The surface this antibody Fv covers on its target, a DinB-like domain-containing protein from Deinococcus, consists of neighbouring helices and an acidic loop. The binding outcomes and structures described here come from computational prediction, not measurement.

Target: MSEQERIVATALAQQLHTVVFEEDWFKGLLLHVQDVSAEHASRSNPGGTSSAAGQVGHVLYWLRLGQRWLKGEDVEGDQNDSFTTTHVNGAQWQALQAELQAEVESFQQAVVAIQDWDSRKLNTVLNQLTHLAYHAGSIIQILKATA

Starting design: VH: EVQLQESGPSLVKPSQTLSLTCSVTGDSVTRNVWSWIRKFPGNKLEYMGYIFRSGTARYHPSLKSRISITRDTSKNQYYLQLNSVTTEDTATYYCARKDGDYWGQGTSVTVSS VL: DIVLTQSPATLSVTPGDSVSLSCRASQSVHVALHWYQQKSHESPRLLIKYAELRMSGIPSRFSGSGSGTDFTLSINSVETEDFGMYFCQQSRFRLYTFGGGTKLEIK

Modelled complex:
């Protein structure tokens, strides 16, 4: 592993943590939802098809596939399968947040473990970072619209 | 070429407020996250808190009632205020970029009558 | 609060020896565990981020391993400039904490 690859891996692992758990350029995804009730997280926005809980389930689904793609598995996702979560009770809401946290941390571990970086691996990680940030923005707007 | 430099008193009396300044060059206090860390006699390191790019700060819960971290963007500096100090606050104080890659040289502070 | 326990507290070695320093977390920190060196009268120096990612300018004799609760910093063939304090630090939980340190000293 080259020095440049270590710099890239360090930055990506840090950014995966930051985009979900920290306040940096913006407030991380799980920080927006940590004080939201399960009832509020289950409300759909006007004109939309998803809730904050649905958005978290969607991100979790694609992050799990992203880790498999990072390992080189040839699997396809299904957008309909990514939006199966619509309503959550209190226990389900806490579990969903814990699952996303665990999956982000597992993805960080996978990034740290990469020895031979190539464009496929880098694009996989960058796409997940982009997707996490995009849906953090969606979650913020859903929570505002359903307050 | 990022450089951090702590400045402030080396001796503070019990019950007073400790005030320290970190001067930053080669980077911007508004474009990164900055921290204060202290090292006690006996080599124990403690993370005191940090100031985010937004200007909000987060503090270690053990210090929350008496700590303040602020900044001045025009001077490119950020500050530590620690109220109601005791001899247990005697330590070397460091400013550092939150990622841990750049540290000041440290400033020794003794709390004594 | 996440407690990081470093062992041994002191490790006495001869230059050329290979050594391992341990850091154990009271709860899993996954890979969010970092290693610092602090020599006498110097600021801490970041060696390893995310358990195993060596920082630029750090000699290849330093390596890190582990995940979850058990982490190791290894120094292959200790050099005279390596003596000093070594600290681990976790960043998984918002209460960032340091271990108590391991002093690496000449035998």
């Amino acid at each position: 592993m080259s020095e440049q690859e270590r710099i890239v891996a360090t930055a990506l692992a840090q950014q995966l943590h930051t985009v979900v758990f920290e306040e940096d350029w913006f407030k991380g995804l799980l920080l927006h939802v940590q004080d939201v009730s399960a009832e509020h997280a289950s409300r759909s926005n006007p004109g939309g098809t998803s809730s904050a809980a649905g958005q978290v389930g969607h991100v979790l689904y694609w992050l799990r596939l992203g880790q498999r793609w990072l390992k080189g598995e040839d699997v396809e996702g299904d957008q309909n399968d990514s939006f199966t979560t619509t309503h959550v009770n209190g226990a389900q809401w806490q579990a969903l947040q814990a699952e996303l946290q665990a999956e982000v941390e597992s993805f960080q571990q996978a990034v740290v473990a990469i020895q031979d970086w190539d464009s496929r691996k880098l694009n996989t990680v960058l796409n997940q970072l982009t997707h996490l940030a995009y849906h953090a923005g969606s979650i913020i707007q859903i929570l505002k619209a359903t307050a | 070429e990022v450089q951090l430099q702590e400045s402030g008193p080396s001796l503070v009396k019990p019950s007073q407020t400790l005030s320290l300044t970190c001067s930053v060059t080669g980077d911007s206090v508004t474009r990164n996250v900055w921290s204060w860390i202290r090292k006690f006699p006996g080599n124990k390191l403690e993370y005191m808190g940090y100031i985010f790019r937004s200007g909000t700060a987060r503090y270690h819960p053990s210090l929350k009632s008496r700590i303040s971290i602020t900044r001045d963007t025009s001077k490119n500096q950020y500050y530590l205020q620690l109220n109601s100090v005791t001899t247990e606050d005697t330590a070397t104080y460091y400013c550092a970029r939150k990622d841990g890659d750049y540290w000041g040289q440290g400033t020794s502070v003794t709390v004594s009558s | 609060d996440i407690v990081l326990t470093q062992s041994p507290a002191t490790l006495s070695v001869t230059p050329g020896d290979s050594v391992s320093l341990s850091c154990r977390a009271s709860q899993s920190v996954h890979v969010a565990l970092h290693w610092y060196q602090q020599k006498s009268h110097e600021s801490p120096r970041l060696l390893i981020k995310y358990a195993e990612l060596r920082m630029s300018g750090i000699p290849s004799r330093f390596s890190g391993s582990g995940s979850g609760t058990d982490f190791t910093l290894s120094i292959n063939s200790v050099e005279t400039e390596d003596f000093g304090m070594y600290f681990c630090q976790q960043s998984r939980f918002r209460l960032y904490t340091f271990g108590g340190g391991t002093k690496l000293e000449i035998k």

Residues are numbered sequentially along each chain, not by an antibody convention. Initially, heavy-chain CDR-H2 meets the target's loop at Glu23, Asp24 and Trp25, while the light chain lies across the helices. Each mutant is made from the best design so far, the incumbent.

Against the starting design, the mutant with heavy-chain Arg31Ile, Ser54Ala and Asp99Tyr is predicted to be far worse. Originally, Arg31 grazes the target's Trp25, while Ser54 and Asp99 hydrogen-bond to its Glu23 and Gln14. The mutant cannot be placed reliably. Losing these polar groups may be responsible, but their effects cannot be separated.

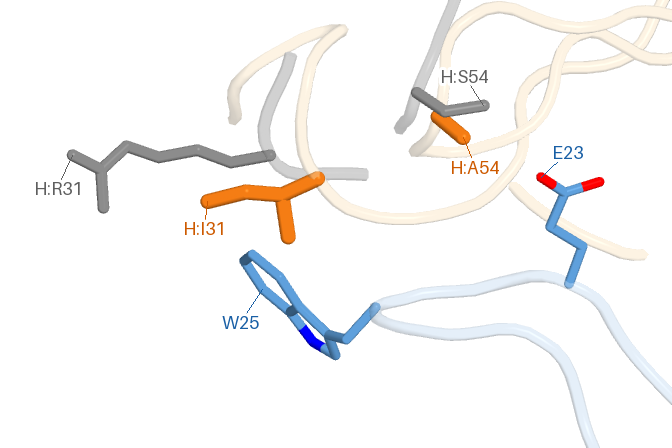
Heavy-chain Ser54Ala and Arg31Ile overlaid on the incumbent's pose near Glu23 and Trp25, with old side chains gray, new ones orange and target residues blue. These views use one predicted model apiece and draw its polar contacts as dashes; a bond that most other predictions lack is treated as absent in the text.

Light-chain Tyr50Lys appears, in prediction, to impair binding severely. This CDR-L2 tyrosine rests against the target's Ala13, Gln14 and Val112, and the lysine mutant finds no dependable orientation. A flexible, charged chain is probably a poor substitute for a broad ring on this partly nonpolar patch.

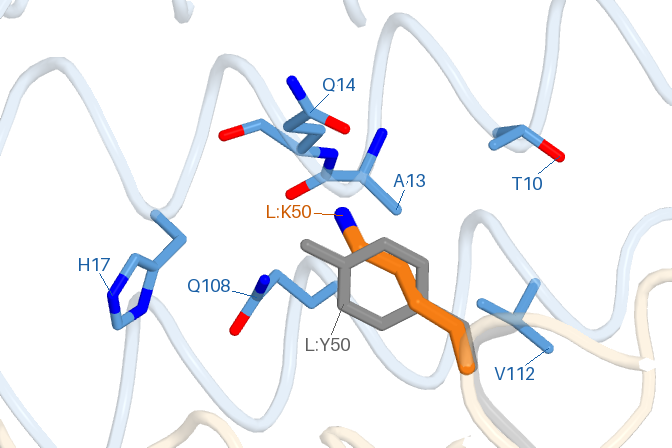
Light-chain Tyr50Lys overlaid on the incumbent's pose, with target Ala13, Gln14 and Val112.

Between the incumbent and a mutant carrying heavy-chain Tyr50Asn with light-chain Arg54Phe and Arg92Leu, the better predicted binder is the incumbent. Heavy-chain Tyr50 has no persistent contact here. Light-chain Arg54 lies against the target's Arg6, hydrogen-bonding through the backbone despite their like charges, and Arg92 forms a salt bridge with its Glu105. Leucine cannot keep that bridge, a plausible cost, but the mutant's placement is uncertain and no mutation is isolated.

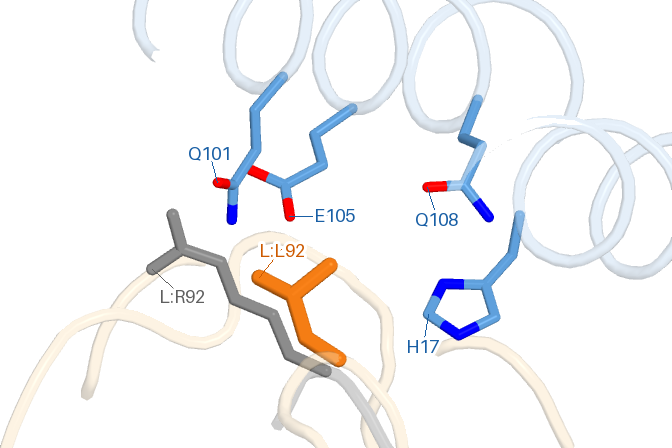
Light-chain Arg92Leu overlaid on the incumbent's pose near target Glu105.

Applied to this binder, light-chain Ala32Asn is predicted to be beneficial. The CDR-L1 alanine makes no lasting contact, whereas asparagine reaches the target's Gln108 with a hydrogen bond. Light-chain Ser91 also gains a backbone hydrogen bond to the target's His17. The longer side chain seems to use previously empty space, and this mutant becomes the incumbent.

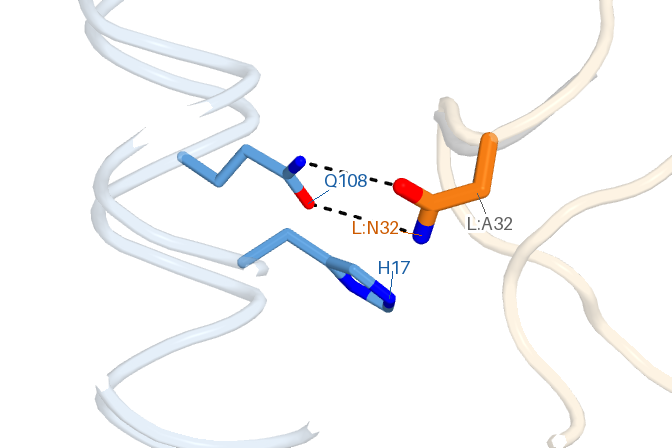
Light-chain Ala32Asn with target His17 and Gln108.

Compared with the new incumbent, light-chain Arg92Tyr is computed to be far worse. The CDR-L3 arginine both leans on the target's Glu105 and pairs with its charge; with tyrosine, no reliable complex emerges. Together with the earlier leucine mutant, this suggests that bulk cannot replace positive charge here.

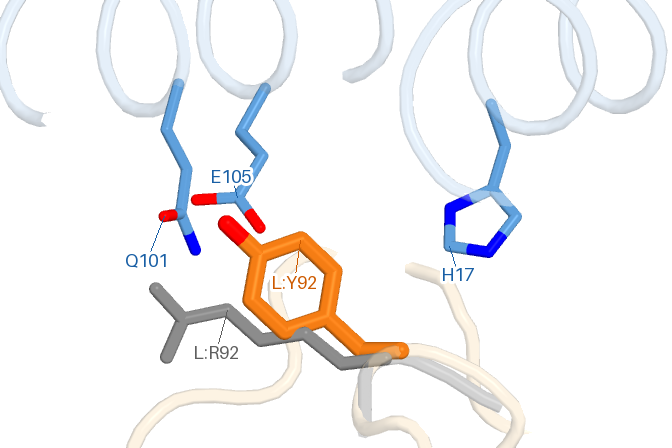
Light-chain Arg92Tyr overlaid on the incumbent's pose, with target His17, Gln101 and Glu105.

Heavy-chain Thr56Ser with light-chain Asn32Val and Glu52Ile appears to leave predicted binding about the same. Serine preserves threonine's hydrogen bond to the target's Glu23, and isoleucine rests on its Val112 as glutamate does. Valine gives up the hydrogen bond to Gln108, only brushing that residue and His17. The bond is therefore dispensable in this combination, perhaps because filling the space matters too, or because the other mutations compensate. The incumbent stays.

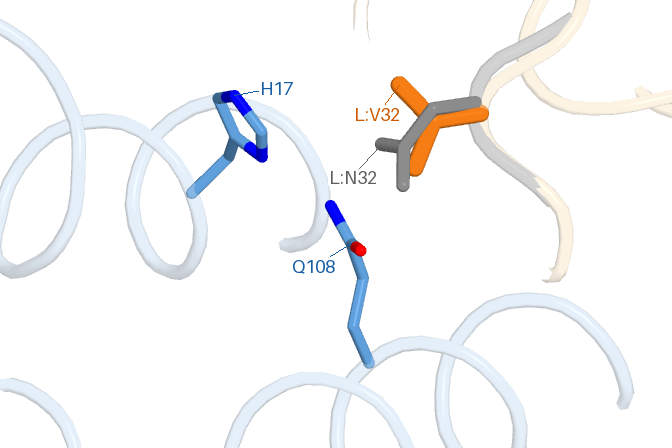
Light-chain Asn32Val with target His17 and Gln108.

Of the incumbent and a mutant with heavy-chain Phe52Ala and Thr56Gly plus light-chain Glu52Ala, the mutant is the better predicted binder. Heavy-chain Ala52 meets the target's Glu23 and Asp24, where phenylalanine meets only Glu23. Gly56 surrenders a hydrogen bond to Glu23, and light-chain Ala52 lets go of the target's Val112.

Meanwhile, heavy-chain Tyr50 gains a hydrogen bond to the Glu23 backbone, and Ser54 bonds backbone to backbone with Asp24. Heavy-chain Arg58 loses its salt bridge to the target's Glu22 but reaches Leu31, which light-chain Arg94 leaves. Smaller side chains may let CDR-H2 settle closer to the acidic loop, though the credit is shared. All three mutations are carried forward.

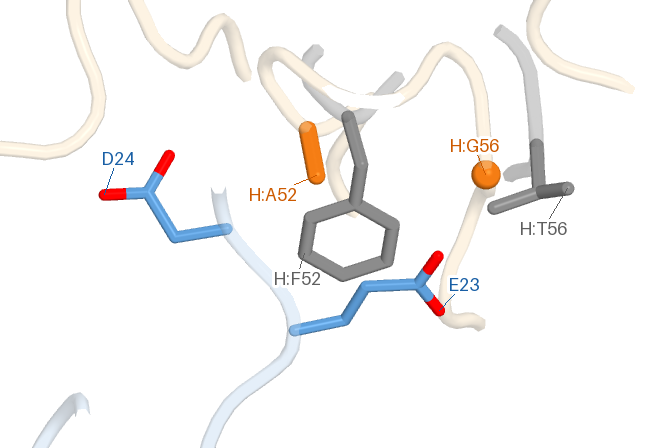
Heavy-chain Phe52Ala and Thr56Gly with target Glu23 and Asp24.

Introducing light-chain Ser91Asp is predicted to be neutral for binding. Both residues make the same backbone hydrogen bond to the target's His17, which probably explains why the side chain matters little. Serine is retained.

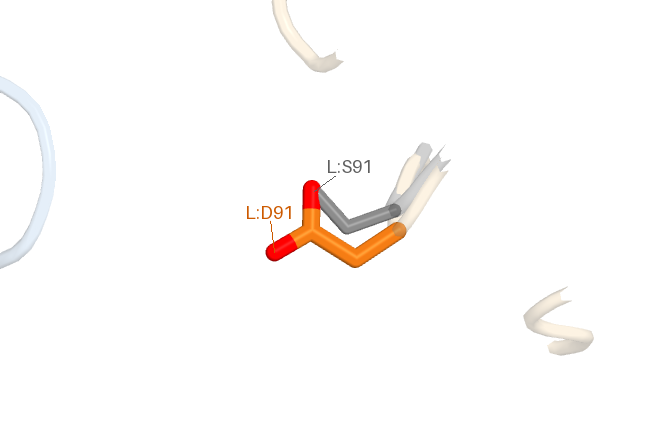
Light-chain Ser91Asp, with no target residue near enough to be drawn.

Set against the incumbent, heavy-chain Val33Ala is computed to be roughly equivalent. Either CDR-H1 residue only skims the target's Asp24. Elsewhere, heavy-chain Lys98 gains a salt bridge to the target's Glu22 and light-chain Asn32 a hydrogen bond to His17, while light-chain Arg94 stops resting on Gln34. These shifts bring no clear advantage, and valine stays.

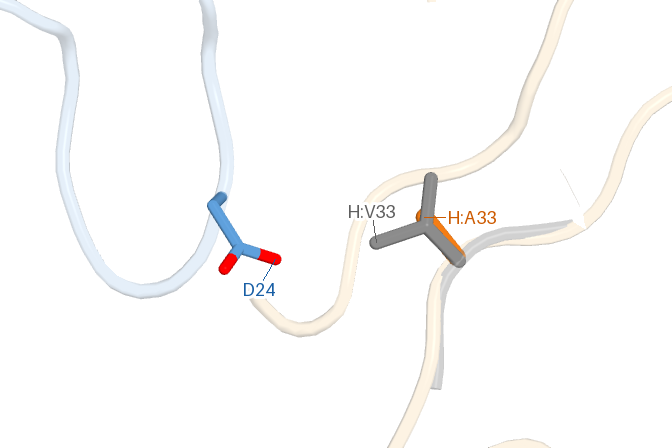
Heavy-chain Val33Ala with target Asp24.

Light-chain Tyr96Val appears to have little effect on modelled binding. The CDR-L3 tyrosine lies against the target's Glu22 and hydrogen-bonds to it, whereas valine makes no sustained contact. Light-chain Arg94 again loses its packing against the target's Gln34. The contacts do not explain why these losses are tolerated, and the incumbent is unchanged.

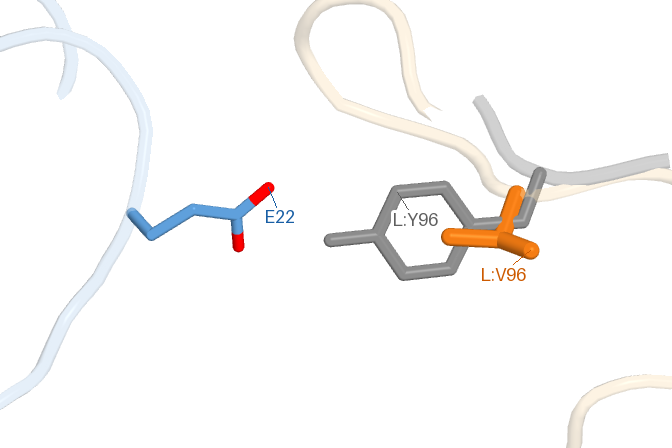
Light-chain Tyr96Val with target Glu22.

Given the incumbent and the light-chain Arg94Gly mutant, the prediction favors the mutant. Arginine hydrogen-bonds to and rests on the target's Gln34, while glycine merely grazes its His17 and Glu22. Light-chain Phe93 also loses contact with the target's Leu31. Lost contacts do not account for a gain, although reduced crowding or a more flexible CDR-L3 might. Gly94 is kept.

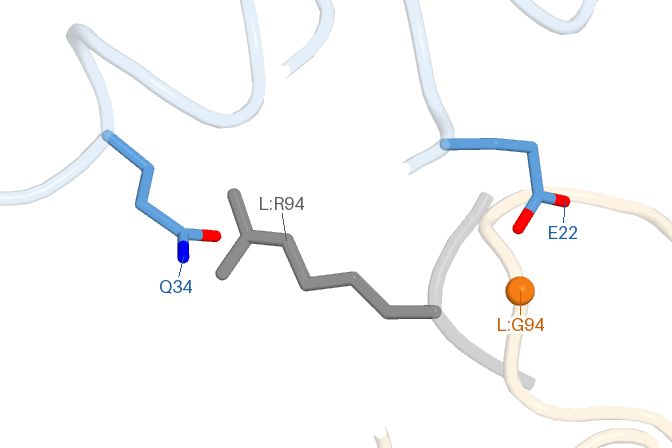
Light-chain Arg94Gly with target Glu22 and Gln34.

In this background, heavy-chain Val33Leu with light-chain Leu53Val and Phe93Tyr is predicted to be strongly detrimental. Leu33 presses against the target's Asp24, which valine only skims. Light-chain Leu53 covers the target's Met1, Ala9, Thr10 and Val112, but the shorter valine rests only on Arg6. Tyr93 keeps phenylalanine's contact with the target's Gln101 and loses Phe21.

Heavy-chain Ser54 also loses hydrogen bonds to the target's Glu23 and Asp24, and light-chain Lys49 its bond to Gln14. Crowding at the loop and poorer coverage of the helices could both contribute. The incumbent stands.

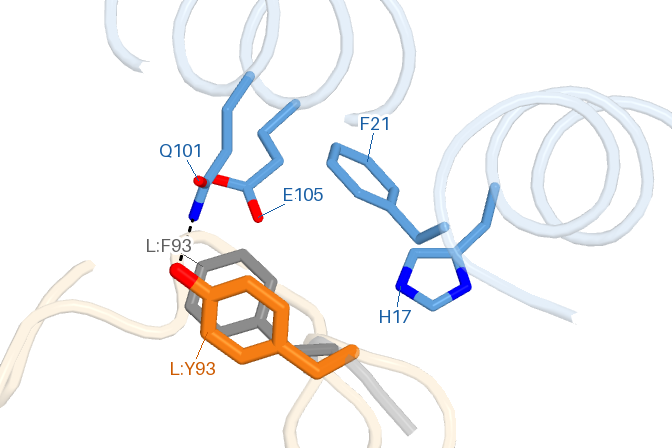
Light-chain Phe93Tyr with target His17, Phe21, Gln101 and Glu105.

Relative to the incumbent, heavy-chain Ala57Thr with light-chain His30Ser and Phe93Gly is computed to be better. Thr57 just reaches the target's Glu23, where alanine has no stable contact, and heavy-chain Tyr50 now packs there too. Ser30 stays against the target's Glu105, replacing histidine's hydrogen bond with one to that residue's backbone. Gly93 trades the ring's packing against the target's Phe21 and Gln101 for glancing contacts with these and His17. Less bulk may again allow a closer fit, though no single mutation can be credited. This mutant becomes the incumbent.

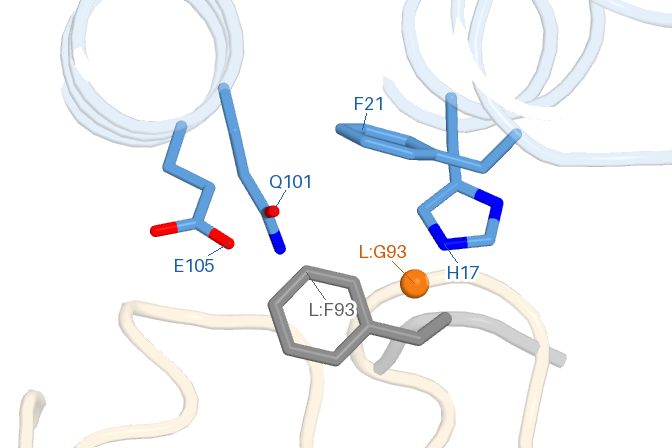
Light-chain Phe93Gly with target His17, Phe21, Gln101 and Glu105.

Heavy-chain Arg53Lys appears to make little difference to predicted binding. Lysine reproduces arginine's salt bridge to the target's Asp24 and its packing against Asp24 and Trp25, suggesting that either long, positive side chain serves. Arginine remains.

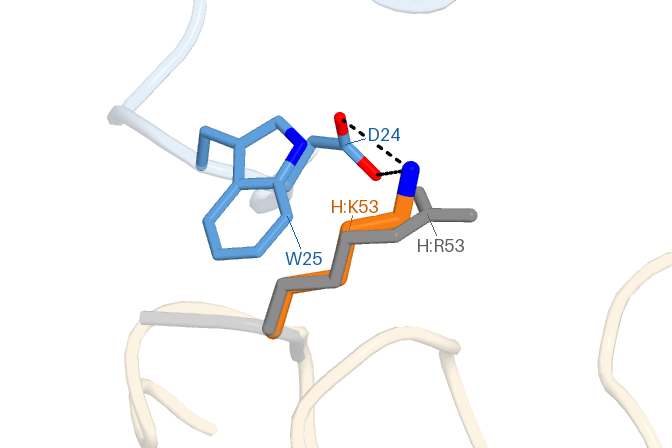
Heavy-chain Arg53Lys with target Asp24 and Trp25.

Between the incumbent and a mutant with heavy-chain Val33Ser, Ala52Phe and Gly100Leu, the incumbent is expected to bind better. Ser33 skims the target's Asp24 as valine does, and neither residue at position 100, in CDR-H3, holds a contact. Restoring Phe52 keeps contact with the target's Glu23 but loses Asp24. Heavy-chain Tyr50 loses its hold on Glu22 and Glu23, although light-chain Ser56 gains packing against the target's Glu3. This fits the idea that a ring at position 52 holds CDR-H2 away, without isolating that effect.

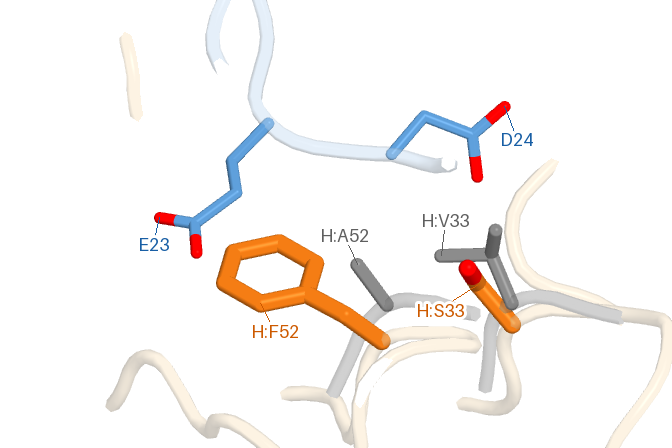
Heavy-chain Ala52Phe and Val33Ser with target Glu23 and Asp24.

The best design carries heavy-chain Phe52Ala, Thr56Gly and Ala57Thr, and light-chain His30Ser, Ala32Asn, Glu52Ala, Phe93Gly and Arg94Gly. It is predicted to bind far better than the starting design, with a confidently modelled interface.

Final design: VH: EVQLQESGPSLVKPSQTLSLTCSVTGDSVTRNVWSWIRKFPGNKLEYMGYIARSGGTRYHPSLKSRISITRDTSKNQYYLQLNSVTTEDTATYYCARKDGDYWGQGTSVTVSS VL: DIVLTQSPATLSVTPGDSVSLSCRASQSVSVNLHWYQQKSHESPRLLIKYAALRMSGIPSRFSGSGSGTDFTLSINSVETEDFGMYFCQQSRGGLYTFGGGTKLEIK

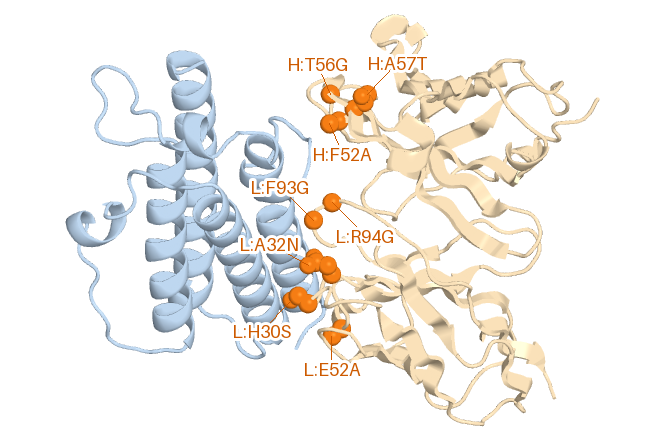
The whole final complex, with the target pale blue, the binder pale orange and side chains that differ from the start as orange spheres.

At the target's acidic loop, the predictions favor a close approach lined with polar and positive groups. Heavy-chain Tyr50 and Ser54 supply hydrogen bonds, Arg58 and Lys98 pair with the target's Glu22 in the final model, and arginine or lysine at position 53 meets its Asp24. Small residues at heavy-chain positions 52 and 56 seem to suit this fit, on evidence from combined mutations.

On the helices, the predictions favor light-chain Tyr50 over the target's Ala13 and Gln14, Arg92 opposite its Glu105, and asparagine over alanine at position 32 beside its Gln108. They also favor glycine at light-chain position 94 and, less certainly, at 93, along with keeping light-chain Leu53 and heavy-chain Asp99. The clearest things to avoid are lysine in place of light-chain Tyr50 and an uncharged replacement for Arg92; added bulk against the acidic loop is also suspect.